# A nanobody interface with a y4mF family regulator

The site on this y4mF family transcriptional regulator from Clostridium posed a mixed chemical problem. Lysines and glutamates lay beside aliphatic side chains and exposed backbone, so a binder had to cover nonpolar surface while finding partners for charged and polar groups.

Target sequence: MIQKARFNKKLTQKELGKLLGVNQSYISKIENRKTKSLSVNKILVLSSILELDPIEVFKFIAGL

Starting nanobody: QVQLVESGGGLVQAGGSLRLSCAASGFTSNRILAYWYRQAPGKEREWVAAIDLDDGSTRYADSVKGRFTISRDNAKNTVYLQMNSLKPEDTAVYYCNVFERPSSYRVLSYWGQGTQVTVSA

Computed backbone of the complex, before any changes:
């Protein structure tokens, strides 16, 4: 979900990290579901960048 | 008021060159990334090139690699696209897209109005 959307936007993990204010490895953790705790604000910003529904992004990160 | 203005488009014969400019004004925070996209009539908008405005690293679509060069002049708040060895397939409206991050909680992006590039056979 997140990785495919990033690819469709032609963003590298490094570039998306710069936009979200995190490093590349944190983006890798998000995409591989290695972090279950992302702030609501970062979920909204990430969703806006990738043009995704914030509820679906929340479900992905939370493992729902 | 943030504005992006593309310029430098025009009519050129195949094999020719053009240099596009994307002049930015009104930004209140650091610009992070700049992209060039293009859109031919009846086609989806296609990514062309990217530049990291902080460290200057660049990326290109395979279709333009070796022919196009993206660059920046931070003192003039301007991003450039040097287009060499132009082909009729490069005919499109070219748009710049610039990202800024005014706070840790907010990312904004802006698009220019576009500049027409026409490459005749």
């Amino acid at each position: 979900m997140i990785q495919k959307a990033r690819f469709n936007k032609k963003l590298t993990q490094k570039e998306l990290g710069k936009l979200l204010g995190v490093n590349q490895s944190y983006i890798s953790k998000i995409e591989n579901r290695k972090t279950k705790s992302l702030s609501v604000n970062k979920i909204l910003v990430l969703s806006s960048i990738l043009e995704l529904d914030p509820i679906e992004v929340f479900k992905f990160i939370a493992g729902l | 008021q943030v504005q992006l203005v593309e310029s430098g488009g025009g009519l050129v014969q195949a094999g020719g060159s053009l240099r596009l400019s994307c002049a930015a004004s009104g930004f209140t925070s650091n610009r992070i990334l700049a992209y060039w996209y293009r859109q031919a009539p009846g086609k989806e908008r296609e990514w062309v090139a990217a530049i990291d405005l902080d460290d200057g690293s660049t990326r290109y679509a395979d279709s333009v690699k070796g022919r196009f060069t993206i660059s920046r002049d931070n003192a003039k708040n301007t991003v450039y696209l040097q287009m060499n060895s132009l082909k009729p397939e490069d005919t499109a409206v070219y748009y710049c897209n610039v990202f800024e991050r005014p706070s840790s909680y907010r990312v904004l992006s802006y698009w220019g109005q576009g500049t027409q590039v026409t490459v005749s056979a």

Residues were numbered sequentially along each chain, without an antibody numbering scheme. All structures and outcomes came from a predictive model, and none was confirmed by experiment. Each mutant was built on and compared with the best design so far, called the template.

## The CDR loops around target Lys10 and Leu19

The first edit, Tyr35Arg, replaced a CDR1 tyrosine that lay against target Lys10 and hydrogen-bonded to its backbone and to target Glu15. By the model, this mutant was far more likely to bind, and it became the template. Arg35 hydrogen-bonded to the backbone of target Lys9, while binder Leu33 lost contact with target Leu19. Lys9 ended a helix, where exposed carbonyls may have suited a long, positively charged donor.

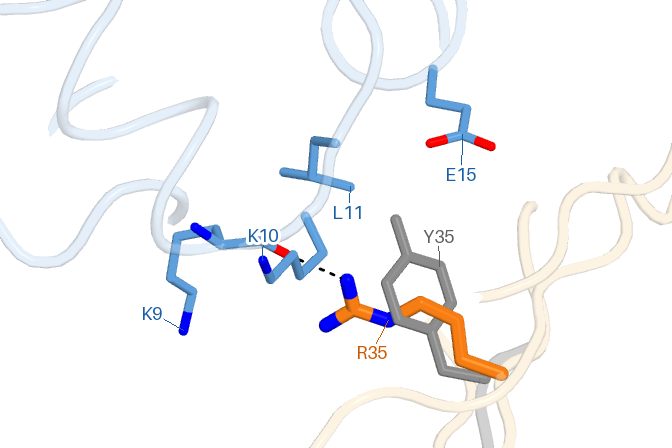
Tyr35Arg is shown with the old side chain in gray, the new one in orange, and target Lys9, Lys10, Leu11 and Glu15 in blue. These views use one predicted model apiece and draw its polar contacts as dashes; the text goes by what most predictions agree on, which may be fewer bonds.

In CDR3, Arg101Val removed an arginine that rested on target Leu19 and hydrogen-bonded to its backbone, close to the like charge of target Lys42. Predicted binding became far less likely. Valine still touched Leu19, and binder Ile32 gained contact with target Lys18. Losing the hydrogen bond probably outweighed any relief of repulsion.

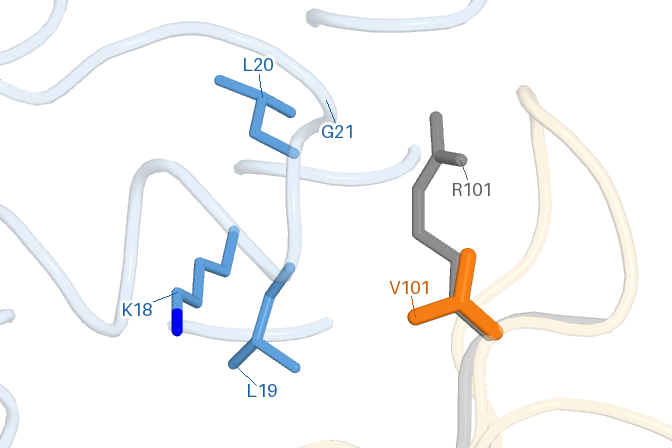
Arg101Val is shown beside target Lys18, Leu19, Leu20 and Gly21.

Asp52Pro and Asp54Val replaced CDR2 aspartates salt-bridged to target Lys18, while Val107Ile enlarged a CDR3 residue seated on target Leu19, Val45 and Ile49. The model rated this mutant far less likely to bind. Ile107 kept those contacts and added a backbone hydrogen bond to target Ser48, but both salt bridges disappeared. The nanobody also shifted, separating its framework Trp47 from target Lys10. Loss of the acids was a plausible cause, although no edit was isolated.

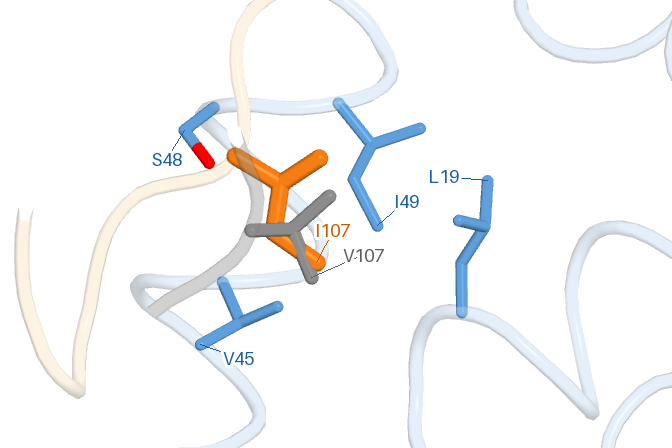
Val107Ile is shown among target Leu19, Val45, Ser48 and Ile49.

Another mutant combined Asp54Tyr in CDR2 with Phe99Gln and Tyr105Arg in CDR3, at positions that had contacted target Lys18, Leu19 and Asn41, respectively. Binding was computed to be far less likely. The model could not place the nanobody with confidence, so no new contacts could be assigned. Removing an acid and two aromatic contacts together may have left too little to anchor it.

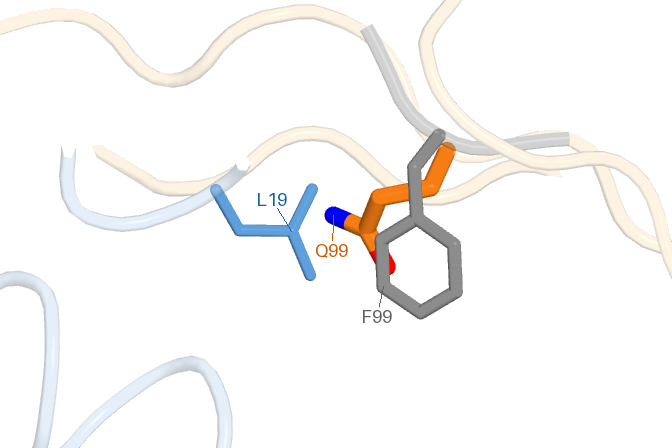
Phe99Gln is shown with target Leu19.

Ile32Leu and Leu33Gln altered CDR1 residues lying against target Leu19 and Glu15, and Tyr105Phe took the hydroxyl from the ring beside target Asn41. This combination was less likely to bind in the model. Leu32 still met Leu19, but Gln33 only grazed the target, Phe105 moved to target Leu44, and binder Val107 lost Leu19. Looser nonpolar packing could explain the decline.

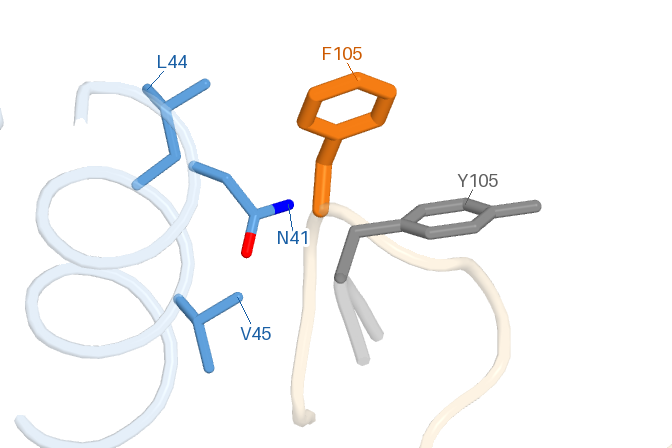
Tyr105Phe is shown near target Asn41, Leu44 and Val45.

## Binder positions 35 and 99 and the surface near target Lys9

Arg35Glu reversed the charge of the binder residue that hydrogen-bonded to the backbone of target Lys9. The prediction was for a mutant far less likely to bind. Glu35 made only glancing contact with target Lys9, Lys10 and Leu11. A carboxylate cannot donate a hydrogen bond to a carbonyl, which suggested that the backbone mattered more here than the nearby lysine charges.

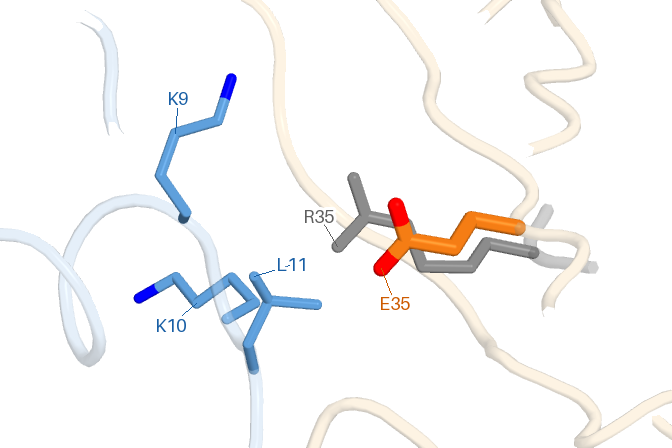
Arg35Glu is shown beside target Lys9, Lys10 and Leu11.

The reversion Arg35Tyr came with Phe99Tyr and Arg101Leu, changing the donor to target Lys9 and two CDR3 residues on target Leu19. Together they made binding far less likely, according to the model. Tyr35 touched target Leu11 and hydrogen-bonded to target Glu15, Tyr99 stayed on Leu19, and Leu101 had no stable contact. Both arginines' bonds to the target backbone were gone, and the earlier single edits suggested that either loss could have contributed.

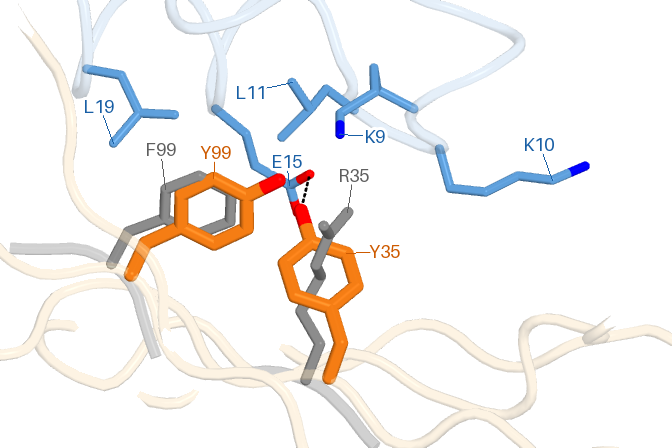
Arg35Tyr and Phe99Tyr are shown with target Lys9, Lys10, Leu11, Glu15 and Leu19.

Arg35Lys, Arg59Gln and Arg106Ser were made together. Binder Arg35 had bonded to target Lys9, and Arg106 in CDR3 had brushed target Val45. Arg59 in CDR2 had engaged the target's Lys10 backbone, Thr12 and, through a salt bridge, Glu15. The modelled likelihood of binding fell steeply. Lys35 took up the Lys10 backbone and Glu15, but Gln59 merely skimmed target Lys14, and binder Asp55 lost its salt bridges to target Lys14 and Lys18. The lysine apparently could not make up for the disrupted CDR2 network.

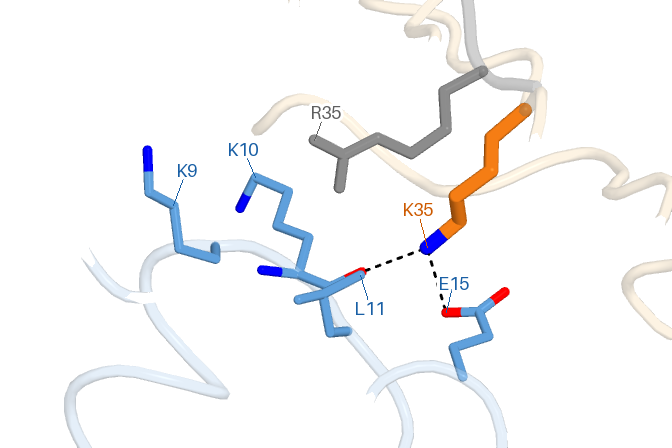
Arg35Lys is shown with target Lys9, Lys10, Leu11 and Glu15.

On its own, Phe99Tyr added a hydroxyl to the CDR3 ring resting on target Leu19. The model found binding about as likely as before, and the template was retained. Tyrosine made the same contact, suggesting that the ring did the work and the hydroxyl was simply tolerated.

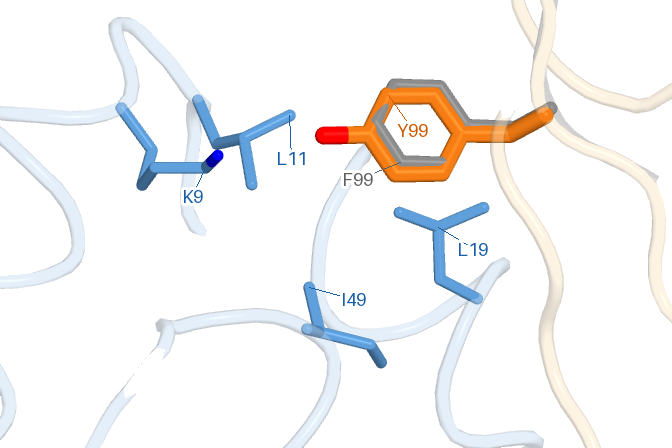
Phe99Tyr is shown among target Lys9, Leu11, Leu19 and Ile49.

Arg35Lys was next joined by Asp55Glu and Tyr105Arg. On the target, the old residues had engaged the Lys9 backbone, the Lys14 and Lys18 pair, and Asn41, respectively. This mutant was predicted to be less likely to bind. Each replacement kept its predecessor's partners, so the contacts did not explain the result.

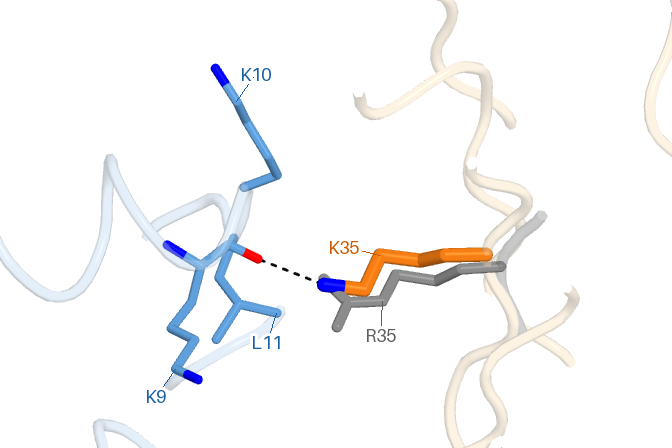
Arg35Lys is shown next to target Lys9, Lys10 and Leu11.

Asp54Glu lengthened an acid paired with target Lys18, Phe99Tyr changed the ring on target Leu19, and Ser109Glu replaced a CDR3 serine that had no lasting contact. The model judged the mutant more likely to bind, and all three edits entered the template. Glu54 and Tyr99 kept the existing partners. Glu109 formed a salt bridge with target Lys9, although it lay near target Glu51 and binder Arg35 now sat near the charge of Lys9. Since Phe99Tyr alone had been neutral, one or both glutamates probably supplied the gain.

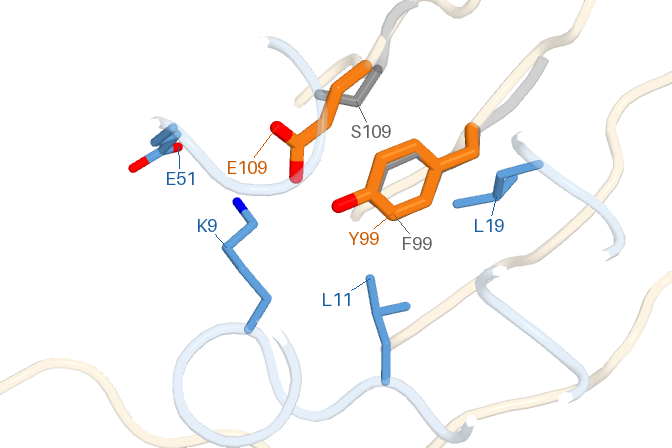
Phe99Tyr and Ser109Glu are shown with target Lys9, Leu11, Leu19 and Glu51.

## Loop positions bordering the interface

Arg31Pro in CDR1, with Ser104Pro and Leu108Glu in CDR3, changed residues that had no persistent contact with the target. The predicted likelihood of binding was essentially unchanged, and the edits were not kept. The new residues did not engage the target either, which probably explained why such different chemistry was tolerated.

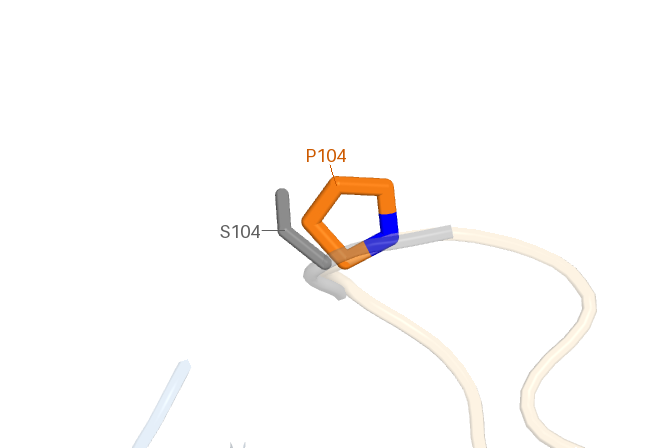
Ser104Pro is shown with no target residue near enough to be drawn.

Arg31Pro was then combined with Ser29Gly in CDR1 and Pro102Val in CDR3, again at positions without stable target contacts. By the model, this mutant was more likely to bind, and it became the template. None of the new residues engaged the target, and binder Arg101 ceased to lie against target Leu19. The contacts did not account for the gain, though exchanging prolines and adding a glycine might have altered the conformations open to the loops.

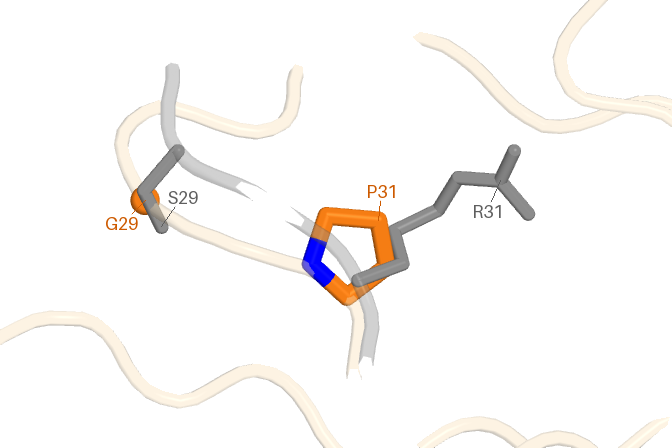
Ser29Gly and Arg31Pro are shown with no target residue within drawing range.

## The aliphatic patch and the neighbouring lysines

Val107Arg replaced the CDR3 valine nestled among target Leu19, Val45 and Ile49. Binding became far less likely in the prediction. Arginine hydrogen-bonded to the Leu19 backbone but gave up the nonpolar packing, and binder Arg35 lost a bond that it made in the template to the backbone of target Lys10. A long, charged side chain seemed poorly suited to this hydrocarbon surface.

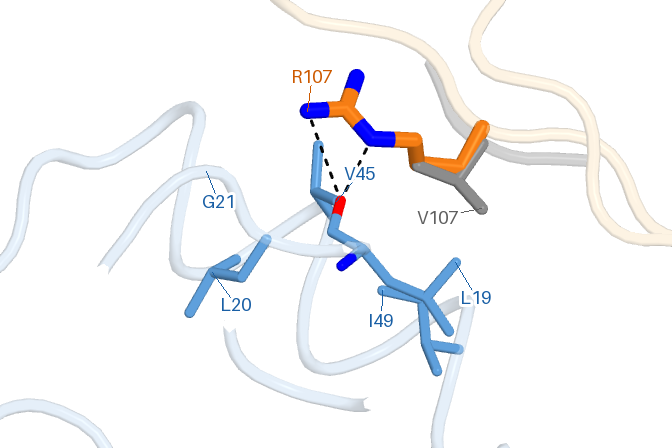
Val107Arg is shown with target Leu19, Leu20, Gly21, Val45 and Ile49.

Ser104Pro, made alone, replaced a CDR3 serine that now lightly touched target Asn41. The model left the mutant about as likely to bind as the template, which stayed in place. Proline made a similarly faint contact with target Val45, consistent with a position that contributed little.

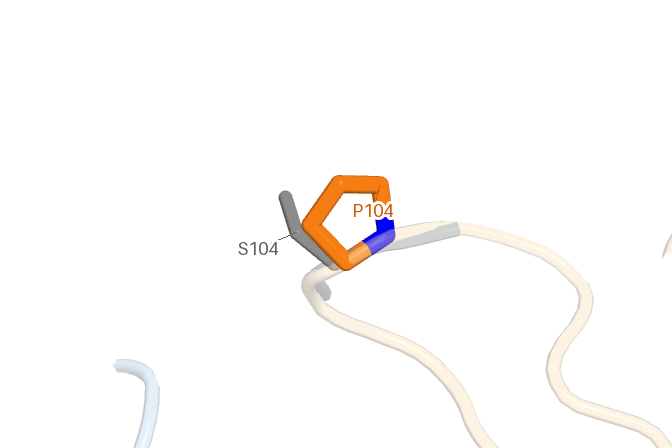
Ser104Pro is shown without target residues, none being close enough to draw.

Ile32Tyr and Leu33Asn changed the CDR1 residues on target Leu19 and Glu15, while Asp55Glu extended the acid bridging target Lys14 and Lys18. The resulting mutant was far less likely to bind, by the model. Tyr32 lay against both Lys18 and Leu19, and Glu55 kept its salt bridges, but Asn33 scarcely reached the target and binder Asp52 no longer packed against Lys18. Crowding by tyrosine or the loss of leucine may have been responsible, and a cost from the longer acid could not be excluded.

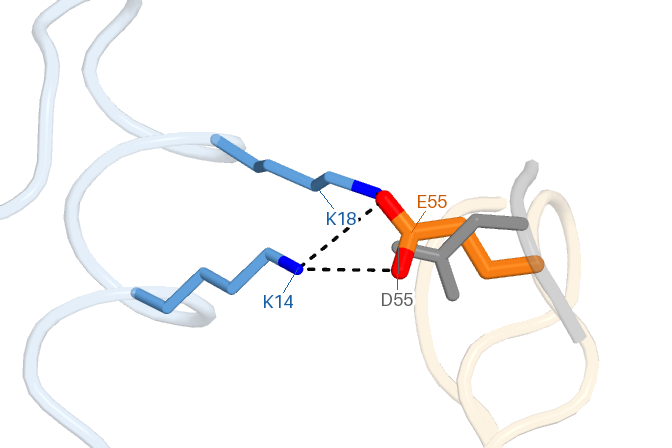
Asp55Glu is shown with target Lys14 and Lys18.

## The assembled interface

The best design carried Ser29Gly, Arg31Pro, Tyr35Arg, Asp54Glu, Phe99Tyr, Pro102Val and Ser109Glu. The model placed it confidently and rated it far more likely to bind than the starting nanobody.

Final sequence: QVQLVESGGGLVQAGGSLRLSCAASGFTGNPILARWYRQAPGKEREWVAAIDLEDGSTRYADSVKGRFTISRDNAKNTVYLQMNSLKPEDTAVYYCNVYERVSSYRVLEYWGQGTQVTVSA

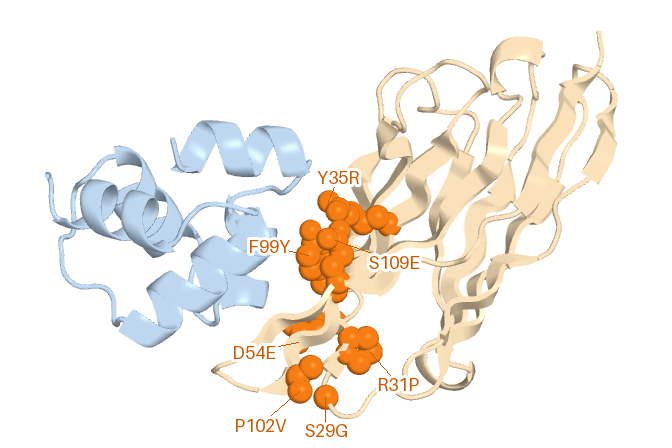
The whole final complex is shown with the target in pale blue, the binder in pale orange, and the side chains that differ from the start as orange spheres.

The predictions favored a binder that met three kinds of target surface. Along the backbone of target Lys9 and Lys10, they favored arginine at binder position 35, the only edit shown to help on its own, together with Arg59, which also paired with target Glu15, and Trp47 against Lys10. For the charges of target Lys14 and Lys18, they favored acids at binder positions 52, 54 and 55, and possibly another at 109 for target Lys9. On the aliphatic patch, they favored a compact nonpolar residue at binder position 107, with Ile32 and either phenylalanine or tyrosine at 99 covering target Leu19. Binder Leu33 and Tyr105 completed the interface, although they were only ever changed alongside other residues.

The clearest things to avoid, by the model, were an acid at binder position 35, arginine at 107, and valine in place of Arg101 while that arginine bonded to the target backbone. Combinations that removed CDR2 acids, replaced Arg59 or made position 33 polar were also disfavored, even when new contacts formed elsewhere.